A tyrosine on one of the target's helices lies at the heart of this site, with hydrophobic and charged residues around it. The target is an Immunity protein 63 domain-containing protein from Thalassospira, and the binder is a nanobody.

Target sequence: MGTSIKEIQLLVFQLGDKIDAPHNSTRIFDSSPQNGKPHLEIKGEEFHYICEERGLVICKNKTNNIDELLYWIFQDISFEMALDYEYKNRIKNQDSRIILFSKQLEILQKISEKWKLKRQHEINEILKFNPFK

Starting nanobody: QVQLQESGGGLVQAGGSLRLSCAVSGSTFIIYLMGWYRQAPGKQREFVASIRRDGGTVYRDSVKGRFTISRDNAKNTVYLQMNSLKPEDTAVYYCNARASKSWSLVGAEDYWGQGTQVTVSS

Backbone model:
């Protein structure tokens, strides 16, 4: 028995409540809203997580692992929450990514230590090539 | 790169209204967040308002109820409707965008306009 979009939506609502995510941010789209927000297509046992804007596919990821799919979903949600936070709490003469990354990790920590660590590794790779300024 | 051009500033009497516009141009990006900051002479730049891809908004407390941010995705333009203007709203207003070329990088860069002057006389 495969996982349905409805079942994924319920999980995303439950996890979103733990981080006080805006309700609209936790909506799972089953077709592209054409604004860069991803949508989900399920093909057999495979999840396809696709973002499109202005008629172009900007990113496409696929997995048969629901934990990996949920990571992508909450990485996107937590990133948006951290952007809102950083935008309101900006510190003069400081790289905006300092607050952005720190806040995203704080949010992810509330729902999954594994996801927080995975994101920390991704951030470390970003910083290797684009250090804080 | 993303380029931002503000317009709509000017001189207005207290209690009046202005509408600022910020046109976005450049290569294909995911624009996560757009908004406005302002800076009065001798003061630090401060947040005014922001709008997300899904239309969700955040406002500085002192402008809530007076300012409205909106976004026209078809025109790649963000607006700030400023009503009931007060002398303390006098500042240079800057448009900002947080955008990324790739979802998988999730490193949003800041892009700034050059600013537009708003002056509110008493």
């Amino acid at each position: 028995m495969g996982t349905s979009i409805k079942e994924i939506q319920l999980l995303v609502f439950q996890l979103g409540d733990k981080i006080d995510a805006p309700h609209n941010s936790t909506r799972i789209f089953d077709s592209s809203p054409q604004n860069g927000k991803p949508h989900l297509e399920i093909k057999g046992e495979e999840f396809h997580y696709i973002c499109e804007e202005r008629g172009l596919v900007i990113c496409k990821n696929k997995t048969n692992n629901i934990d990996e799919l949920l990571y992508w979903i909450f990485q996107d949600i937590s990133f948006e929450m951290a952007l809102d936070y950083e935008y309101k709490n900006r510190i003069k003469n400081q790289d905006s990514r300092i607050i952005l990354f720190s806040k995203q990790l704080e949010i992810l920590q509330k729902i999954s230590e594994k996801w927080k660590l995975k994101r920390q590794h991704e951030i470390n790779e970003i910083l290797k090539f684009n250090p804080f300024k | 790169q993303v380029q931002l051009q503000e317009s709509g500033g000017g001189l207005v009497q207290a209690g009046g209204s202005l509408r600022l516009s910020c046109a976005v141009s450049g290569s294909t990006f995911i624009i996560y967040l757009m908004g406005w900051y302002r800076q009065a002479p001798g003061k630090q730049r401060e947040f005014v308002a922001s709008i997300r891809r899904d239309g969700g908004t955040v406002y500085r407390d002192s402008v809530k109820g007076r300012f409205t941010i909106s976004r026209d995705n078809a025109k790649n333009t963000v607006y700030l409707q400023m009503n009931s203007l007060k002398p303390e709203d006098t500042a240079v207003y800057y448009c900002n965008a947080r955008a990324s070329k790739s979802w998988s990088l999730v490193g949003a860069e800041d892009y700034w306009g050059q600013g537009t002057q708003v002056t509110v006389s008493s």

Numbering runs sequentially along each chain, without an antibody scheme. The tyrosine, target Tyr87, initially meets the binder's framework and all three binding loops, CDR1 to CDR3. The structures are computed, so every effect on binding is a prediction rather than a measurement. Each trial makes swaps in the baseline, the best binder so far.

## Trial 1: Positions 54, 105 and 110

Glutamate in place of Asp54, with isoleucine in place of both Leu105 and Asp110, seems to hurt predicted binding greatly. In the baseline, Asp110 in CDR3 forms a salt bridge with target Arg90 and a hydrogen bond with target Ser96, while the other two only graze the surface. The variant cannot be placed reliably. Losing Asp110 is a plausible cause, though not isolated here.

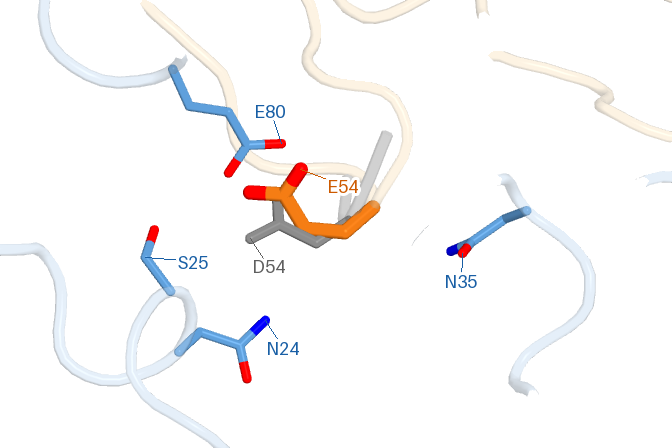
Glutamate (orange) in place of Asp54 (gray), laid onto the earlier pose near target Asn24, Ser25, Asn35 and Glu80 (blue). Throughout, dashed lines are the polar contacts of just the one model drawn; the text counts only contacts that most of the models share.

## Trial 2: Position 32

With leucine in place of Tyr32, the variant is predicted to be a stronger binder than the baseline, and replaces it. This CDR1 residue keeps its contact with target Phe79 but eases off Leu83. The pose shifts, moving binder Arg53 away from the like-charged target Lys37 to pair with target Glu53, while binder Asp54 pairs with Lys37. The smaller side chain may permit this rearrangement of charges.

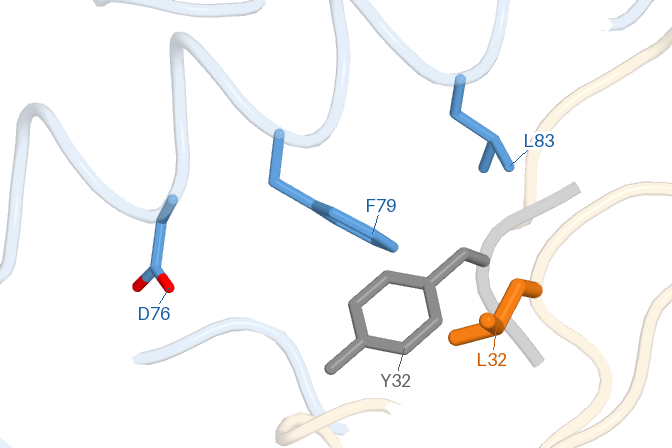
Leucine in place of Tyr32, beside target Asp76, Phe79 and Leu83.

## Trial 3: Positions 35, 53 and 96

Glutamine in place of both Gly35 and Arg53, with tyrosine in place of Asn96, gives a far weaker binder by the model's reckoning. Gly35 and Asn96 hydrogen-bond to target Tyr87 in the baseline, and Arg53 engages target Asn35 and Glu53. No dependable pose emerges afterwards, perhaps because the larger side chains crowd Tyr87.

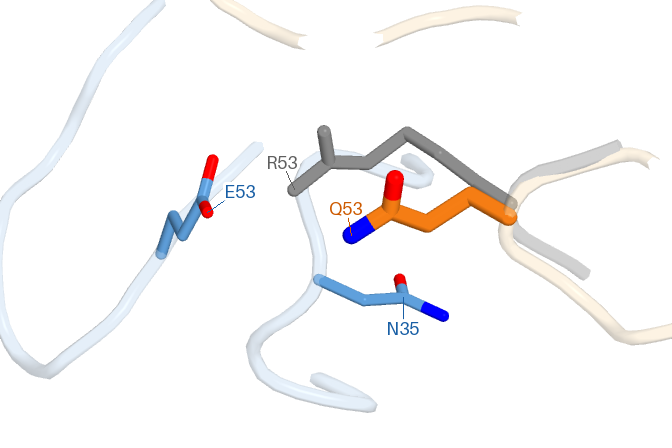
Glutamine in place of Arg53, laid onto the earlier pose near target Asn35 and Glu53.

## Trial 4: Position 110

The variant with glycine in place of Asp110 binds far worse, the model predicts. Glycine removes the carboxylate that pairs with target Arg90, and the binder's placement becomes uncertain. Since this swap comes alone, it suggests that the salt bridge anchors CDR3, although added backbone flexibility could also contribute.

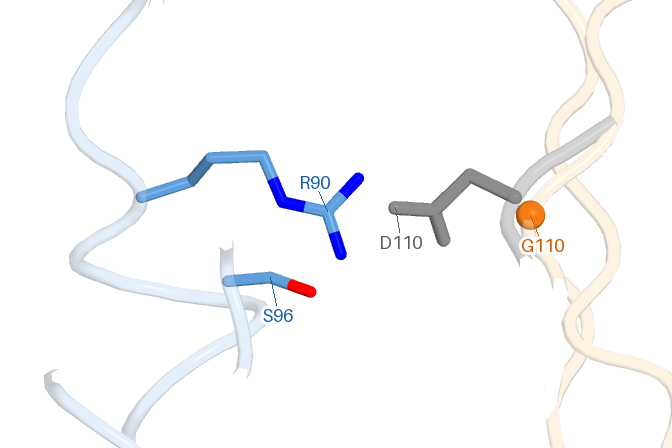
Glycine in place of Asp110, laid onto the earlier pose near target Arg90 and Ser96.

## Trial 5: Position 33 and CDR3

If methionine goes in place of Leu33, glycine in place of Trp103, lysine in place of Leu105 and asparagine in place of Gly107, the baseline is expected to be far outperformed. All four carry forward.

Met33 keeps target Leu83 and Tyr87 and also reaches Asp84. Lys105 still lies against target Phe79 while adding a salt bridge to Asp76, and Asn107 hydrogen-bonds to target Asn130 where glycine had no lasting partner. Gly103 gives up tryptophan's contacts with target Gly36 and Ile58. The new polar contacts may outweigh that loss, but no single swap can take the credit.

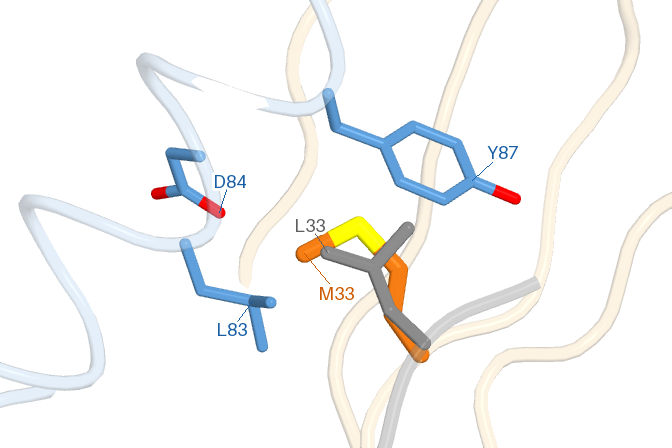
Methionine in place of Leu33, beside target Leu83, Asp84 and Tyr87.

## Trial 6: Positions 53, 98 and 107

Tryptophan in place of Arg53, tyrosine in place of Arg98 and serine in place of Asn107 seem to damage modelled binding severely. Trp53 still touches target Asn35 but loses the hydrogen bond there and the salt bridge to Glu53. Tyr98 trades a hydrogen bond with target Ser96 for packing against Leu83 and Leu100, and Ser107 lets go of target Asn130. The added aromatic surface apparently fails to compensate.

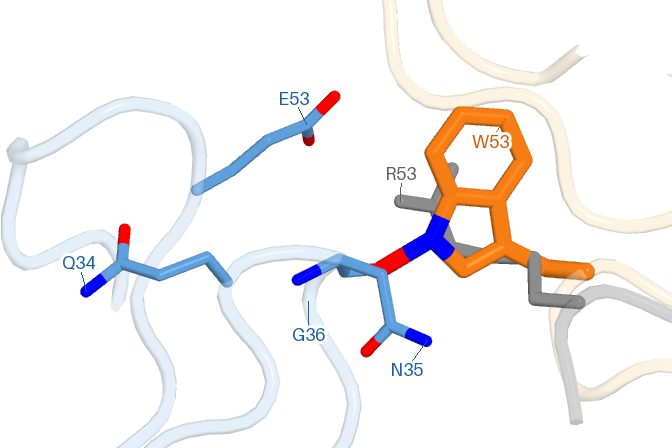
Tryptophan in place of Arg53, near target Gln34, Asn35, Gly36 and Glu53.

## Trial 7: Positions 27, 54, 105 and 110

Isoleucine goes in place of Ser27, threonine in place of Asp54, asparagine in place of Lys105 and glutamine in place of Asp110. Versus the baseline, this is predicted to be much the weaker binder, and it has no trustworthy pose. Ser27 has no steady partner to lose, but the other swaps remove charges paired with target Lys37, Asp76 and Arg90, respectively. Given trial 4, losing Asp110 might suffice.

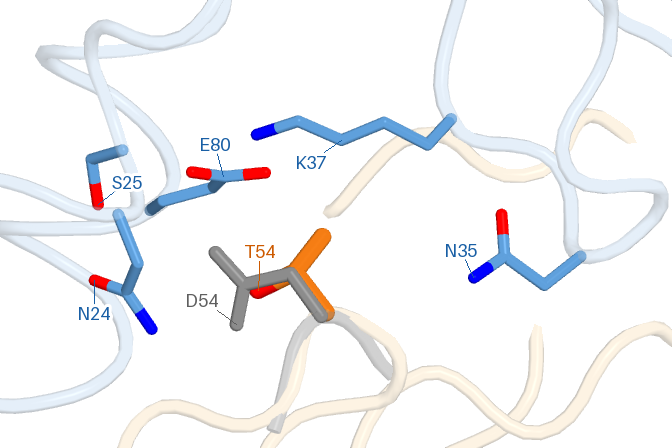
Threonine in place of Asp54, laid onto the earlier pose near target Asn35, Lys37 and Glu80.

## Trial 8: Position 107

By the model's reckoning, tyrosine in place of Asn107 makes a far weaker binder than the baseline. The ring settles against target Phe101 and Ile126, abandoning the hydrogen bond to Asn130. Elsewhere, binder Asp54 loses its salt bridge to target Lys37, and binder Arg98 its hydrogen bond to target Ser96. Bulk here may disturb the wider interface.

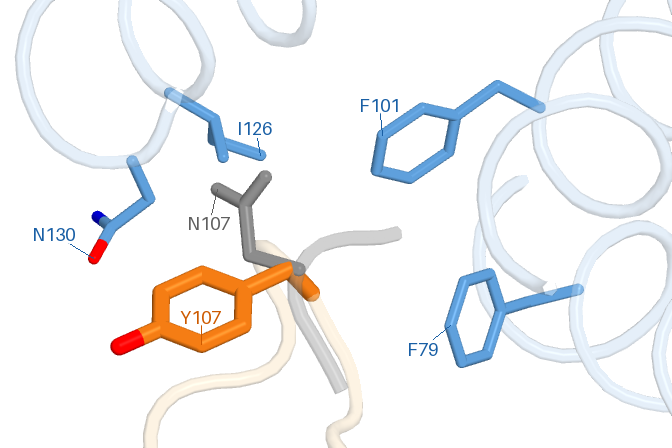
Tyrosine in place of Asn107, with the old binder laid onto the new pose, near target Phe101, Ile126 and Asn130.

## Trial 9: Position 32

The variant with phenylalanine in place of Leu32 binds far worse, according to the prediction. Leucine brushes target Phe79 and Leu83, whereas phenylalanine finds no stable contact. The pose shifts, and binder Gly35 loses its hydrogen bond to target Tyr87. Together with trial 2, this suggests that an aromatic ring here interferes with how the binder sits.

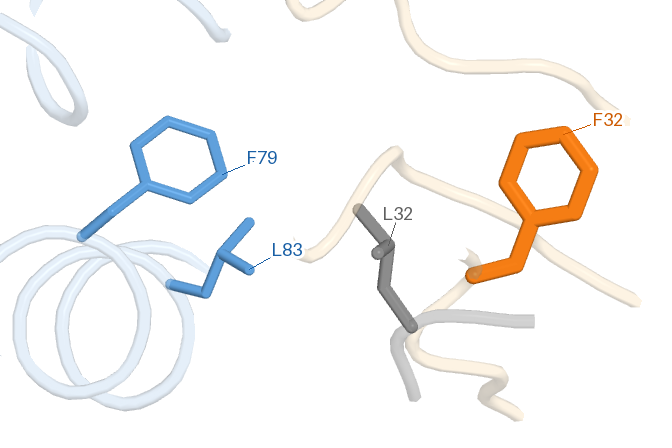
Phenylalanine in place of Leu32, near target Phe79 and Leu83.

## Trial 10: Position 35

If valine goes in place of Gly35, the baseline is expected to remain the better binder by far. Valine touches target Tyr87, but the backbone hydrogen bond to that residue disappears, as does binder Ser50's contact with it. Glycine probably suits this spot because it leaves room for the tyrosine to reach the main chain.

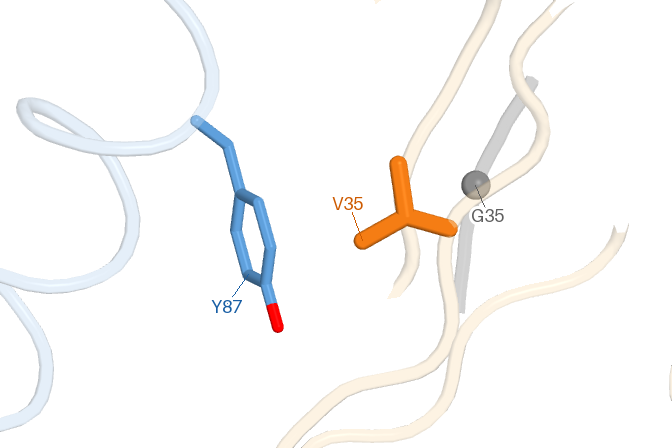
Valine in place of Gly35, beside target Tyr87.

## Trial 11: Positions 33, 105 and 106

Isoleucine in place of Met33, leucine in place of Lys105 and asparagine in place of Val106 seem to help predicted binding, and the variant becomes the baseline. Ile33 holds target Leu83 and Tyr87 but releases Asp84. Leu105 forfeits the salt bridge to target Asp76 and only skims Phe79. Asn106 keeps target Ile126 and exchanges contact with Phe101 for a hydrogen bond to Arg119.

Binder Asn76, in the framework, also gains a hydrogen bond to target Arg54, while binder Asn107 loses its bond to target Asn130. An amide may suit the partly polar surroundings of position 106, but the gain belongs to the combination.

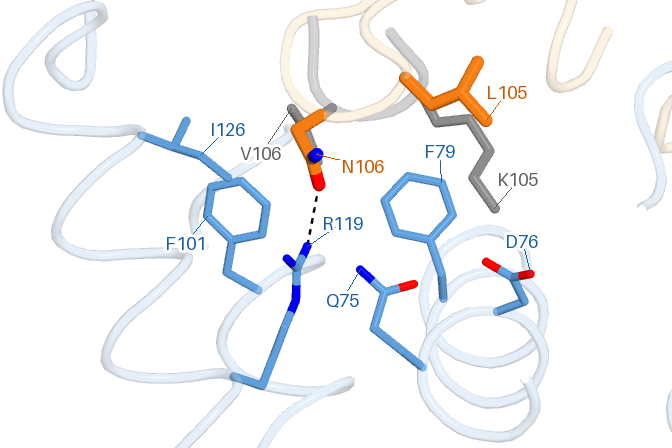
Asparagine in place of Val106 and leucine in place of Lys105, near target Asp76, Phe79, Phe101, Arg119 and Ile126.

## Trial 12: Positions 30, 35, 52 and 110

Proline goes in place of Ile30, serine in place of Gly35, glutamine in place of Arg52 and glutamate in place of Asp110. Versus the baseline, the result is computed to be a much weaker binder. The original residues engage target Ile58, Tyr87, Asp84 and Arg90, respectively. With no reliable pose the cause stays open, although positions 35 and 110 have each proved sensitive alone.

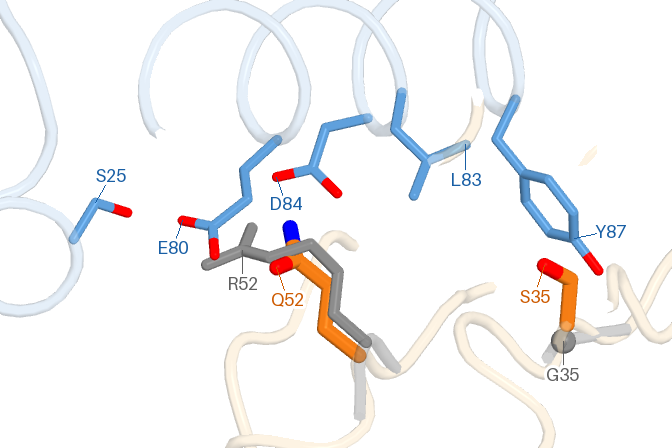
Glutamine in place of Arg52 and serine in place of Gly35, laid onto the earlier pose near target Glu80, Asp84 and Tyr87.

## Trial 13: Positions 33, 50, 52 and 109

Valine in place of Ile33, arginine in place of Ser50, lysine in place of Arg52 and leucine in place of Glu109 yield a far weaker binder, as the model judges it. Val33 no longer reaches target Leu83. Arg50 takes over the salt bridge to target Asp84, while Lys52 pairs with target Glu80. Leu109 touches target Lys133 but cannot pair with its charge as glutamate does. Binder Gly35 also loses its bond to target Tyr87, possibly through crowding by Arg50.

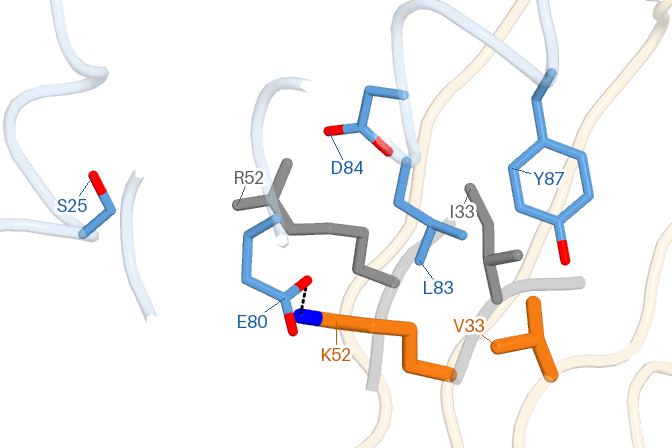
Lysine in place of Arg52 and valine in place of Ile33, near target Glu80, Leu83, Asp84 and Tyr87.

## Trial 14: Position 30

The variant with methionine in place of Ile30 binds worse, the model suggests. Both side chains rest on target Ile58, so the local contact does not explain the decline. The effect may be indirect, since binder Arg53 loses its salt bridge to target Glu53 and binder Asn107 its hydrogen bond to target Arg97.

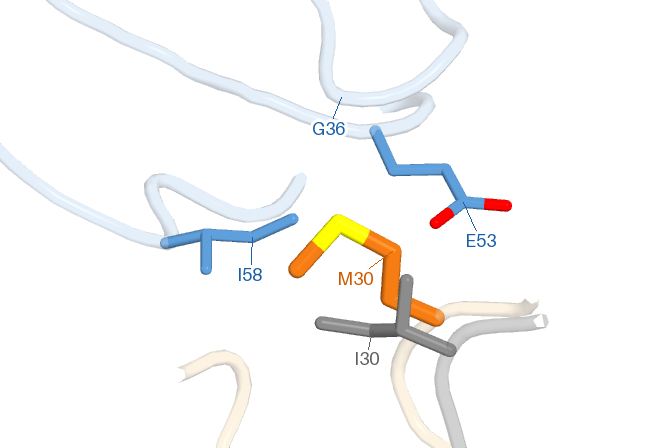
Methionine in place of Ile30, near target Gly36, Glu53 and Ile58.

## Trial 15: Positions 53, 58 and 105

If serine goes in place of Arg53, asparagine in place of Val58 and glycine in place of Leu105, the baseline is expected to be roughly matched. The swaps are not kept. Ser53 loses the salt bridge to target Glu53, Asn58 loosens contact with target Asp84, and position 105 still just grazes target Phe79. These side chains appear dispensable, although a new backbone hydrogen bond from binder Tyr59 to target Lys88 may offset their loss.

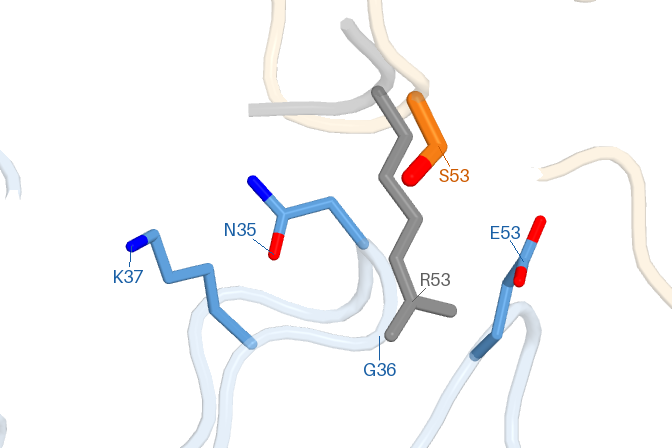
Serine in place of Arg53, near target Asn35, Gly36, Lys37 and Glu53.

## What the target favors

The best design comes from trial 11 and is predicted to bind far better than the start. It carries Leu32, Ile33, Gly103, Asn106 and Asn107, with position 105 back at leucine.

Final nanobody: QVQLQESGGGLVQAGGSLRLSCAVSGSTFIILIMGWYRQAPGKQREFVASIRRDGGTVYRDSVKGRFTISRDNAKNTVYLQMNSLKPEDTAVYYCNARASKSGSLNNAEDYWGQGTQVTVSS

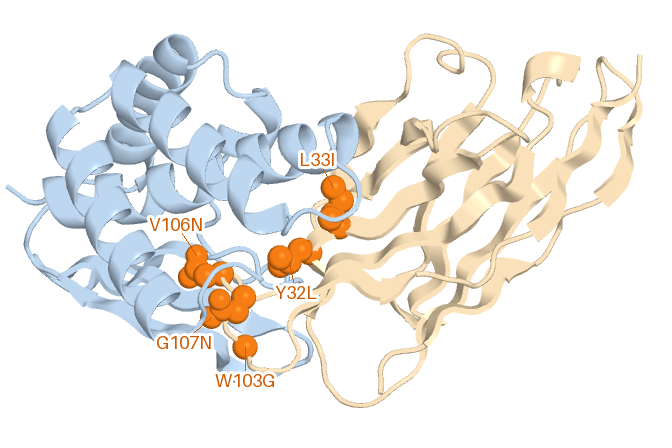
The final complex, with the target pale blue, the binder pale orange and side chains that differ from the start as orange spheres.

The predictions favor a close, uncrowded fit around target Tyr87, with hydrogen bonds from binder Gly35, Tyr37 and Asn96 and packing from Ile33, Phe47 and Ser50. Among the charge pairs, binder Asp110 with target Arg90 has the clearest support. Binder Arg52 and Glu109 pair with target Asp84 and Lys133, but neither is tested alone.

On the binder's CDR1, the predictions prefer isoleucine at 30 and leucine at 32, facing target Ile58 and Phe79. In CDR3 they favor asparagines at 106 and 107, bonding to target Arg119 and Arg97, though both arrive alongside other swaps. Binder positions 53, 58 and 105 appear more forgiving. The changes to avoid are an aromatic ring at 32 or 107, added bulk at 35 and loss of the aspartate at 110.